The target was a J domain-containing protein from Pteriomorphia.

Target sequence: MGDELFEQTIKGDEMVNMDMVWDVVDWFKVAVLRTRERTEMEQEAIAASRLGKIYDKVLKMKDKAKEYVMRSIQLAHSMHPRTFNSEDWFKDASEILKKYQHETQEEDDAEWNKAREEIKKDIKEQLDDLEKADKKGDIGFLDYVYEKFPPKNPLHKELFEVLSKPSDIDYSKTKKLYQKAVVNYHPDRANVEENGVQWKVITEEITKLLNRRYNRMKGL

Starting binder sequence: MSEEQRERMERLLRRARFKKGQAAYDFIMGMLEANEEFAEKRRESGEEEPSEELLEEYREARRKLQEKLEREFREIKEELAEQLREVREQ

Predicted complex (target, then binder):
């Protein structure tokens, strides 16, 4: 029994267990909020650094990673004259931020916004169909999106198999499916050179709809 | 239970949750490192299929990470239980 589970993990997925990754993200998000409320600056900086590294290395979400590593470094500097240059969490945050600062930046958001509006004209029918599909229930919408717009570089490859058996999906699992889907469709994971600019625009629209539903599930 | 006791118990629960988060984080980073090392050694070998020796090395690295995570979770649980007991007895 244990051998079968172990072999299935090796054969079916070369990735880290993403359920645990999301649990860790949630745990450190709570830690950041709690330590901020209590003004425990070093503890907040550690949690923020850990979040930033997960967003960078595992989830590949550049904007989120940048947000948290910047917060970590800002907190470290605010604790002057203490220094943290030898601490692993500070080194990790600094390296991630330096990497992002040294990367060649595309033109700013203004040029991308102009290109995006032109692309939306080219794919208007697909966007209209997506908007109409947004009337479906939570599982129906997710199933539609996966069928009509399969993710190009999914981290959660098993999600497609789960949706093929919708009768096995209860409400408690629906929230996790949306969390995984938001990652699979995140625009920061869209590779323009491999997938094209139209895909990036489509993922932006898909992510808006997925996040709106996911946020509603968290607020309930 | 007193307000002071409740506050101490809440601090202990938060600390245990943070320790679990750190242990899981270390596990995730360790798994990423094991995957990268496996991929690097596979590339260096130049062979289409990984050798049984390389596969066993990879499996052992993963097994050690899992055992460490399980041990750390057990230790955190046991430490928390003892700390909570001490708060209740005072």
């Amino acid at each position: 029994m244990g051998d079968e589970l172990f072999e299935q993990t090796i054969k079916g997925d070369e990735m880290v267990n993403m359920d645990m990754v999301w649990d860790v993200v949630d745990w450190f998000k709570v830690a950041v909020l709690r330590t901020r409320e209590r003004t425990e600056m070093e503890q907040e900086a550690i949690a923020a650094s850990r979040l930033g590294k997960i967003y960078d290395k595992v989830l590949k979400m550049k904007d989120k990673a940048k947000e948290y590593v910047m917060r970590s470094i800002q907190l470290a500097h605010s604790m002057h004259p203490r220094t943290f240059n030898s601490e692993d969490w500070f080194k990790d945050a600094s390296e991630i931020l330096k990497k992002y600062q040294h990367e060649t930046q595309e033109e700013d958001d203004a040029e991308w916004n102009k290109a995006r509006e032109e692309i939306k004209k080219d794919i208007k029918e697909q966007l209209d169909d997506l908007e109409k599909a947004d009337k479906k229930g939570d599982i129906g919408f997710l199933d539609y999106v996966y069928e009509k717009f399969p993710p190009k570089n999914p981290l959660h490859k098993e999600l497609f198999e789960v949706l093929s058996k919708p009768s096995d999906i209860d409400y408690s699992k629906t929230k996790k499916l949306y969390q995984k889907a938001v990652v699979n469709y995140h625009p920061d994971r869209a590779n323009v050179e491999e997938n094209g600019v139209q895909w990036k625009v489509i993922t932006e629209e898909i992510t808006k709809l997925l996040n709106r539903r996911y946020n509603r599930m968290k607020g309930l | 239970m007193s307000e002071e006791q409740r506050e101490r118990m809440e601090r202990l629960l938060r600390r245990a949750r943070f320790k679990k988060g750190q242990a899981a984080y270390d596990f995730i980073m360790g798994m990423l490192e094991a995957n990268e090392e496996f991929a690097e050694k596979r590339r260096e070998s130049g062979e289409e299929e990984p050798s049984e020796e390389l596969l066993e090395e990879y499996r052992e690295a993963r097994r050690k990470l899992q055992e460490k995570l399980e041990r750390e979770f057990r230790e955190i649980k046991e430490e928390l239980a003892e700390q909570l007991r001490e708060v209740r007895e005072q």

None of these binders was made or tested; all structures and binding effects are computed predictions.

## Variant 1: I28S

According to the prediction, I28S made the binder worse at holding the target. Ile28, on the binder's first helix, had nestled against target Val16, Met20, Val21 and Val24. A small, polar serine probably could not cover this hydrophobic patch, although the variant could not be placed reliably on the target. The starting design remained the parent sequence, the base for further replacements.

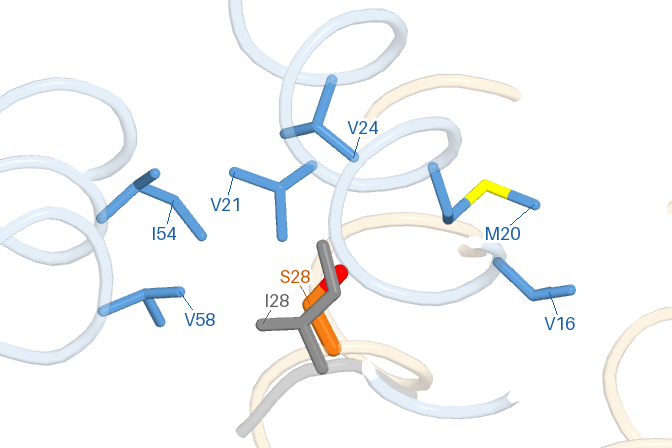
I28S, with the old side chain in gray, the new one in orange, and target residues including Val16, Met20, Val21 and Val24 in blue. Here and below, any dashes link polar atoms that lie close in one sampled model; the text goes by what most predictions agree on, which may be fewer bonds.

## Variant 2: F18R, K20R, Y25G, M29H

Carrying F18R, K20R, Y25G and M29H, the binder was expected to attach far less firmly. In the parent sequence, these first-helix positions had covered target Trp27, Phe28, Ala31, Arg50, Lys53 and Ile54. Removing two aromatic rings and a methionine plausibly stripped away much of the nonpolar contact. No dependable bound structure emerged, and the replacements were discarded together.

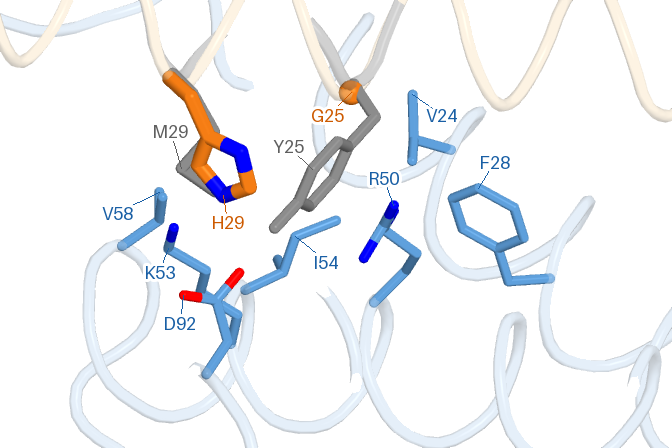
Y25G and M29H laid onto the parent's pose, near target Phe28, Arg50, Lys53 and Ile54.

## Variant 3: F27N, A39R

The variant with F27N and A39R was a keeper, predicted to bind better. Binder Asn27 touched target Met20, as the phenylalanine had. Farther along the first helix, where Ala39 had made no lasting contact, arginine formed a hydrogen bond to the backbone of target Gly12 and a salt bridge with target Asp13. Binder Phe38, Arg42 and Pro50 also gained contacts nearby. Extending the interface to this loop may explain the gain, though neither replacement was tried alone.

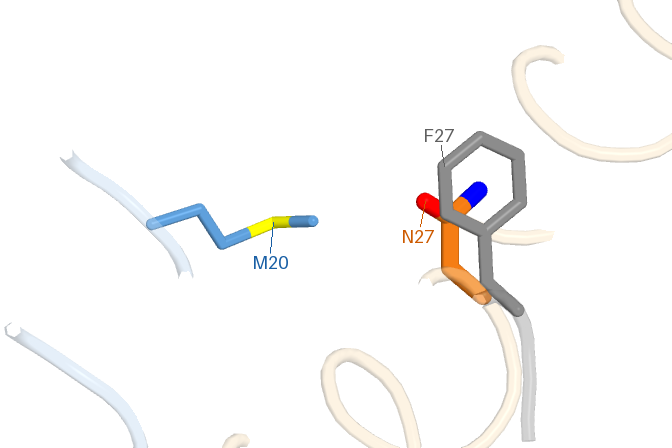
F27N beside target Met20.

## Variant 4: R11L, G21A

R11L and G21A improved the binder's predicted hold on the target. Binder position 11 made no steady contact before or after. Gly21 had only grazed the target, whereas alanine settled against target Trp27 and Phe28. Its methyl group may have filled a small gap, and alanine also favors a helix more than glycine does. Both replacements were carried forward, their separate contributions unknown.

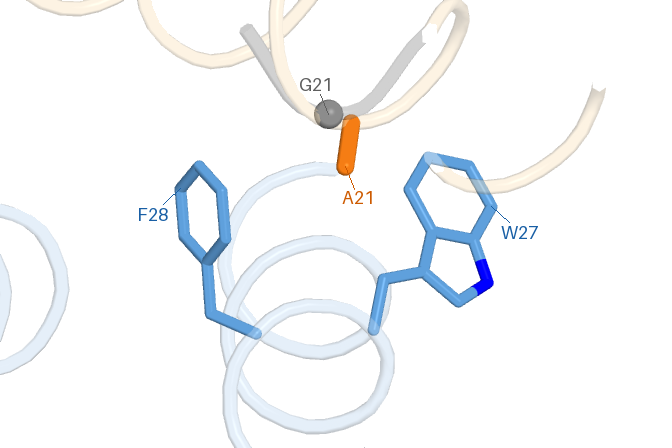
G21A next to target Trp27 and Phe28.

## Variant 5: R17E, F38L

With R17E and F38L, the binder was modelled as attaching less firmly. Binder Arg17 had lain against target Trp27, which the shorter glutamate hardly reached. Binder Phe38 had covered target Ile10, Lys11 and Gly12, while leucine met target Phe6 instead, and binder Arg39 lost its backbone hydrogen bond. Either site could have caused the decline, and the parent sequence stayed.

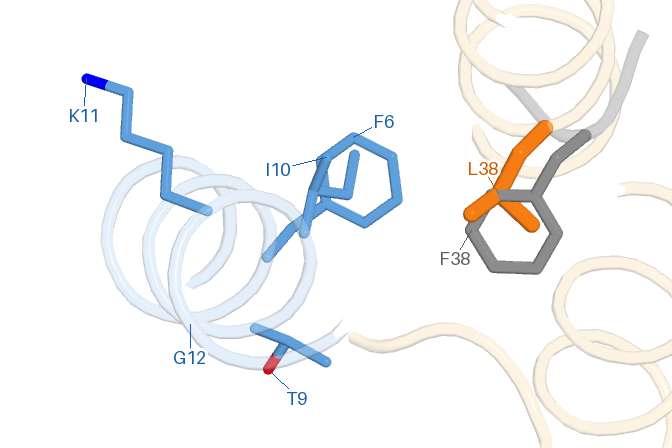
F38L among target Phe6, Ile10, Lys11 and Gly12.

## Variant 6: Q22M

The Q22M variant was dropped, with far worse predicted binding. Gln22, on the binder's first helix, had hydrogen-bonded to target Arg50. Methionine rested against target Arg50 and Phe28 without that bond, and binder Asn35 and Phe38 lost contacts around the distant target loop. In this parent sequence, the added nonpolar contact apparently did not repay those losses.

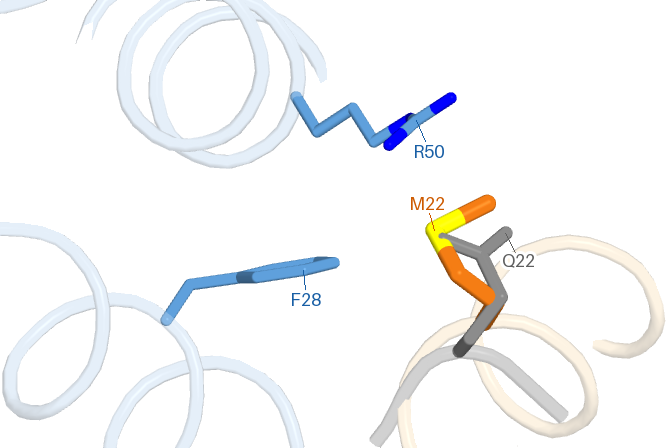
Q22M with target Phe28 and Arg50.

## Variant 7: R39N, Y58H

The prediction had R39N and Y58H weakening the binder's hold. Binder Asn39 only brushed the target loop, giving up arginine's hydrogen bond to Gly12 and salt bridge with Asp13 there. On the binder's second helix, histidine lost the contact that Tyr58 had made with target Thr9. Both side chains may have been too short, and neither was kept.

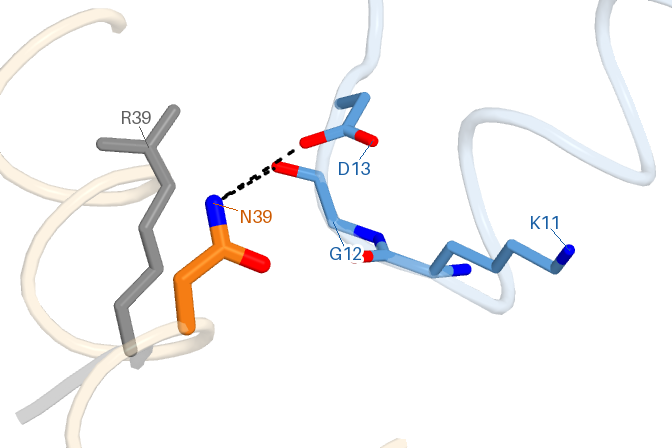
R39N beside target Lys11, Gly12 and Asp13.

## Variant 8: L32F

Carrying L32F, the binder was expected to attach far less firmly. Leu32, on its first helix, had sat against target Val16, but phenylalanine lay against target Lys57 instead. Binder Asn35, Phe38 and Leu55 also lost contacts, suggesting that the rigid ring fitted poorly and disturbed its surroundings. Leucine stayed, as being hydrophobic was apparently not enough here.

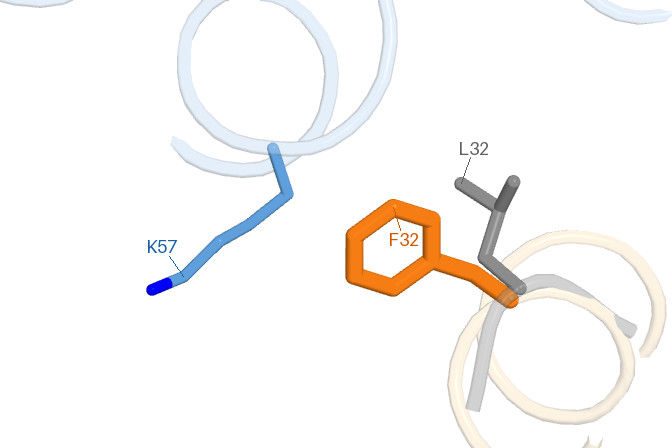
L32F near target Lys57, with the old binder laid onto the new pose.

## Variant 9: R17L, Q22M, A24G, I76V

The variant combining R17L, Q22M, A24G and I76V was kept for its better predicted binding. Binder Leu17 retained arginine's contact with target Trp27 and added target Val30 and Ala31, a nonpolar surface well suited to leucine. Met22 again met target Phe28 and Arg50, Gly24 had less contact with target Met20 than alanine had, and position 76 on the second helix stayed out of contact.

The binder also shifted, its Arg14 gaining a salt bridge with target Glu40 and its Phe18 moving from target Phe28 to Gln43. Q22M had been very unfavorable alone, so its companions or the new pose presumably offset or removed its cost. The effect of a replacement can depend on its setting.

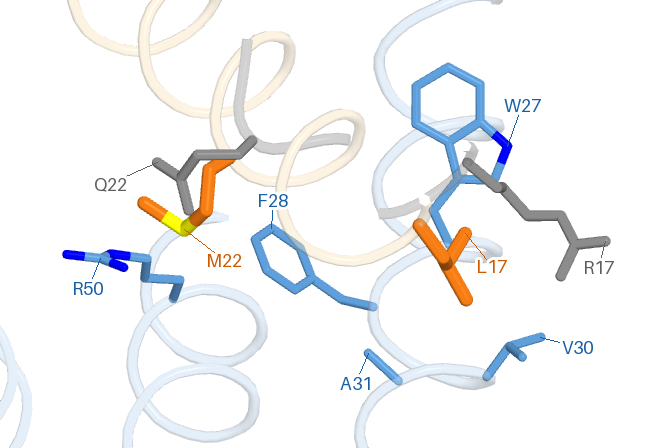
R17L and Q22M with target Trp27, Phe28, Val30, Ala31 and Arg50.

## Variant 10: N35F, R42A

According to the prediction, N35F and R42A made the binder no better or worse at holding the target. Binder Phe35 kept asparagine's contact with target Met15 and added target Ile10. Ala42 met target Phe6, which arginine had only skimmed, but binder Leu55 lost its contact with that ring. The rearrangement brought no clear benefit, so the parent sequence stayed.

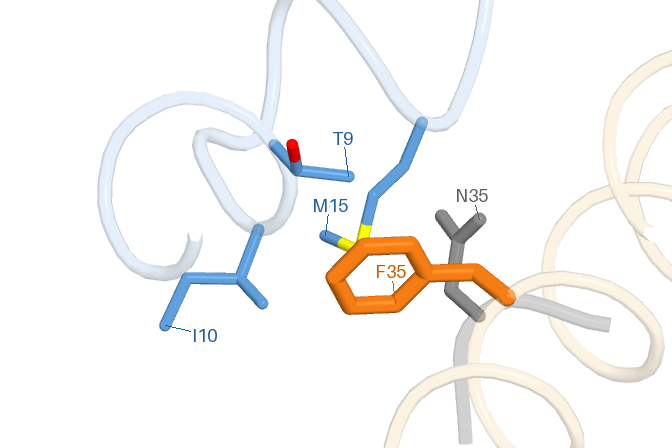
N35F near target Thr9, Ile10 and Met15.

## Variant 11: R39Q, R42K

With R39Q and R42K, the binder was predicted to attach more firmly. By this stage, binder Arg39 no longer had a steady partner. Glutamine hydrogen-bonded to the backbone of target Thr9 and Ile10, while Lys42 made only glancing contact with the latter. Binder Asn35 also gained a bond to the backbone of target Thr9. These amide bonds offer a plausible explanation, and both replacements entered the parent sequence.

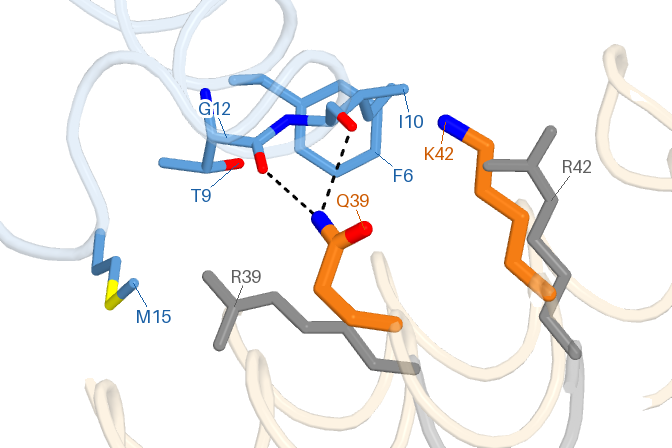
R39Q and R42K around target Phe6, Thr9 and Ile10.

## Variant 12: E10Q, L17I, Y25D, R59D

The variant with E10Q, L17I, Y25D and R59D was dropped, its computed binding far worse. Binder Glu10 had paired with target Arg38, Leu17 had touched target Trp27 and Val30, and Arg59 had leaned on target Phe6. Binder Tyr25 had spanned target Phe28, Arg50, Lys53 and Ile54, a surface that a short, charged aspartate would struggle to cover. Without a trustworthy bound structure, that remained only one possible cause.

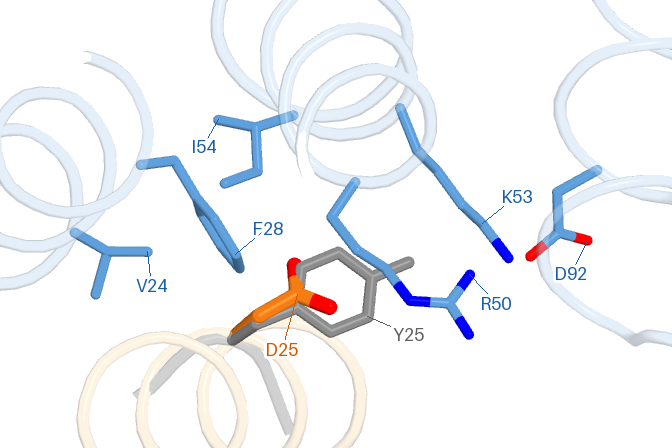
Y25D laid onto the parent's pose, near target Phe28, Arg50, Lys53 and Ile54.

## Variant 13: E10K, M31F

E10K and M31F worsened the binder's modelled hold on the target. Reversing the charge at binder position 10 removed the salt bridge with target Arg38, while Phe31, like the methionine before it, scarcely reached the target. Binder Ile28 also lost contact with target Met20, and binder Met29 with target Ile54, so the salt bridge need not have been the cause. Neither replacement was retained.

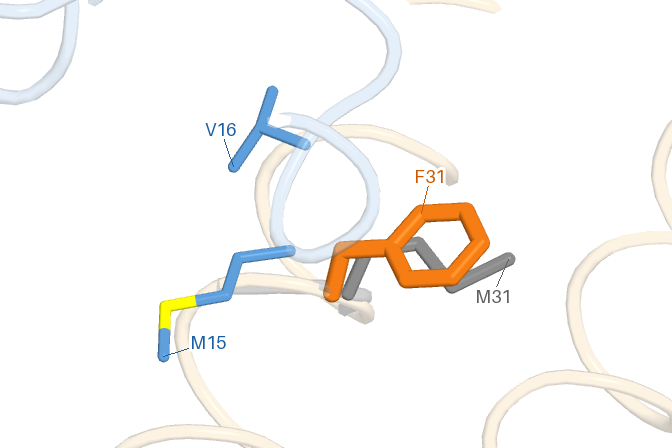
M31F beside target Met15 and Val16.

## Variant 14: K20A, A21R, Q39V, Y58L

Carrying K20A, A21R, Q39V and Y58L, the binder was expected to attach far less firmly. No convincing pose was found, leaving only the old contacts as clues. Binder Lys20 had lain along target Trp27, and Ala21 had fitted against target Trp27 and Phe28, probably leaving little room for arginine. Valine and leucine also lack the polar groups of Gln39 and Tyr58, which had both hydrogen-bonded to target Thr9. The parent sequence was unchanged.

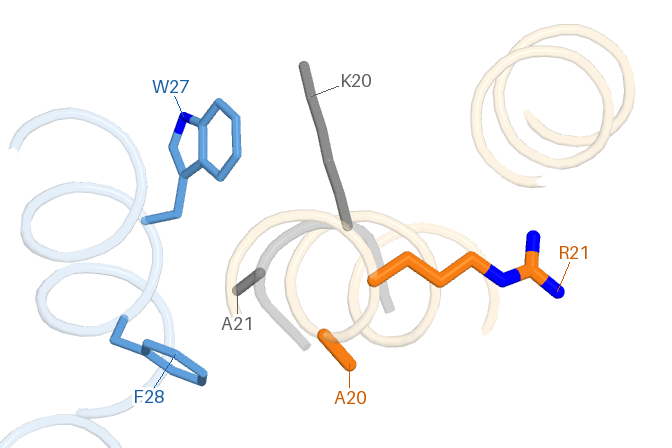
A21R and K20A laid onto the parent's pose, beside target Trp27 and Phe28.

## Variant 15: E7S, R14K

The variant with E7S and R14K brought no predicted gain or loss. Binder position 7 had no stable contact either way. Binder Arg14 had formed a salt bridge with target Glu40 but also sat near the like charge of target Arg38. Lysine gave up both and hardly met the target, so lost attraction and relieved repulsion may have cancelled. The variant was not adopted.

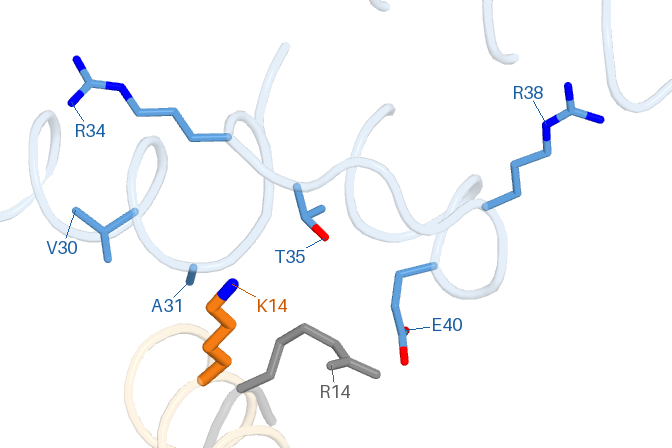
R14K among target Arg34, Thr35, Arg38 and Glu40.

## Variant 16: R14L

According to the prediction, R14L made the binder better at holding the target. Leucine gave up the salt bridge with target Glu40 and rested against target Arg34 and Thr35. Binder Leu11 now met target Arg38, whose salt bridge with binder Glu10 disappeared. Unlike lysine, leucine removed the positive charge while keeping close contact, which probably suited the nonpolar stems of the target's arginines. It joined the parent sequence.

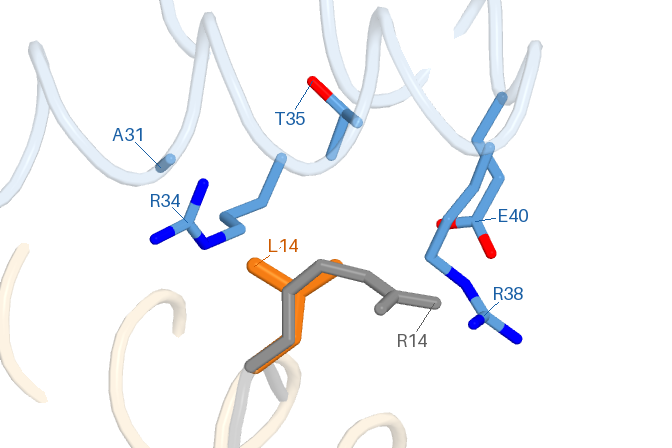
R14L near target Arg34, Thr35 and Arg38, with the old binder laid onto the new pose.

## Variant 17: Y25E, R43Y

With Y25E and R43Y, the binder was computed to attach less firmly. Binder Glu25 still touched target Phe28 and Ile54 and gained a salt bridge with target Arg50, but no longer reached target Lys53. Binder position 43 stayed out of contact, while Asn35 and Gln39 lost their bonds to target Thr9. A new charge pair apparently could not make up for the ring and those bonds, and the parent sequence stayed.

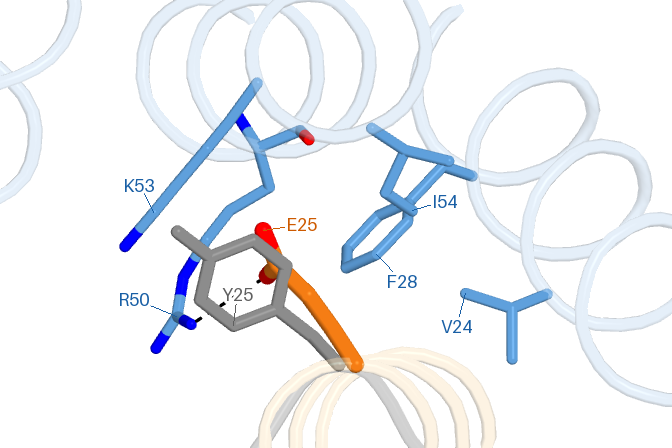
Y25E near target Phe28, Arg50, Lys53 and Ile54, with the old binder laid onto the new pose.

## The resulting design

Variant 16 was the best overall, with far better predicted binding than the start and a confidently modelled interface. Relative to the start, it carried R11L, R14L, R17L, G21A, Q22M, A24G, F27N, A39Q, R42K and I76V.

Final binder sequence: MSEEQRERMELLLLRALFKKAMAGYDNIMGMLEANEEFQEKKRESGEEEPSEELLEEYREARRKLQEKLEREFREVKEELAEQLREVREQ

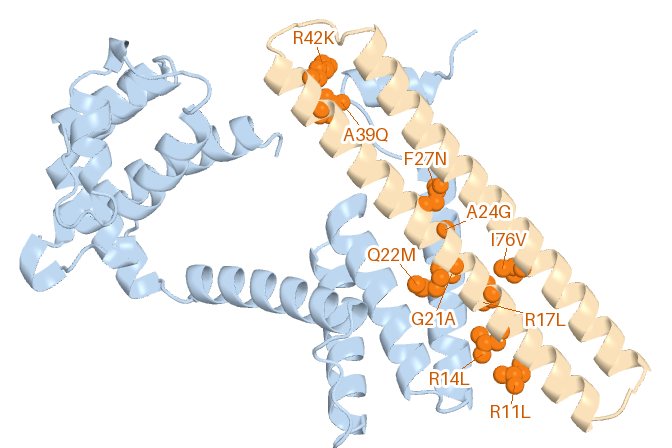
The final complex, with the target in pale blue, the binder in pale orange and the side chains that differ from the start as orange spheres.

The predictions favored a largely nonpolar face on the binder's first helix: Leu14 against target Arg34, Leu17 and a small Ala21 against target Trp27, aromatic Tyr25 across target Phe28 and Ile54, and aliphatic Ile28 and Leu32 over target Met20 and Val16. Farther along, they favored side chains able to hydrogen-bond to the target backbone, as Asn35 and Gln39 did, with binder Phe38 and Tyr58 resting on target Ile10.

The clearest things to avoid, each tried alone, were serine at binder position 28 and phenylalanine at 32, while Met22 was acceptable only alongside other replacements. Positive charge at 14 fared less well than leucine. Combined replacements also argued, less directly, against losing the ring at 25, crowding position 21, or putting a short or nonpolar side chain at 39.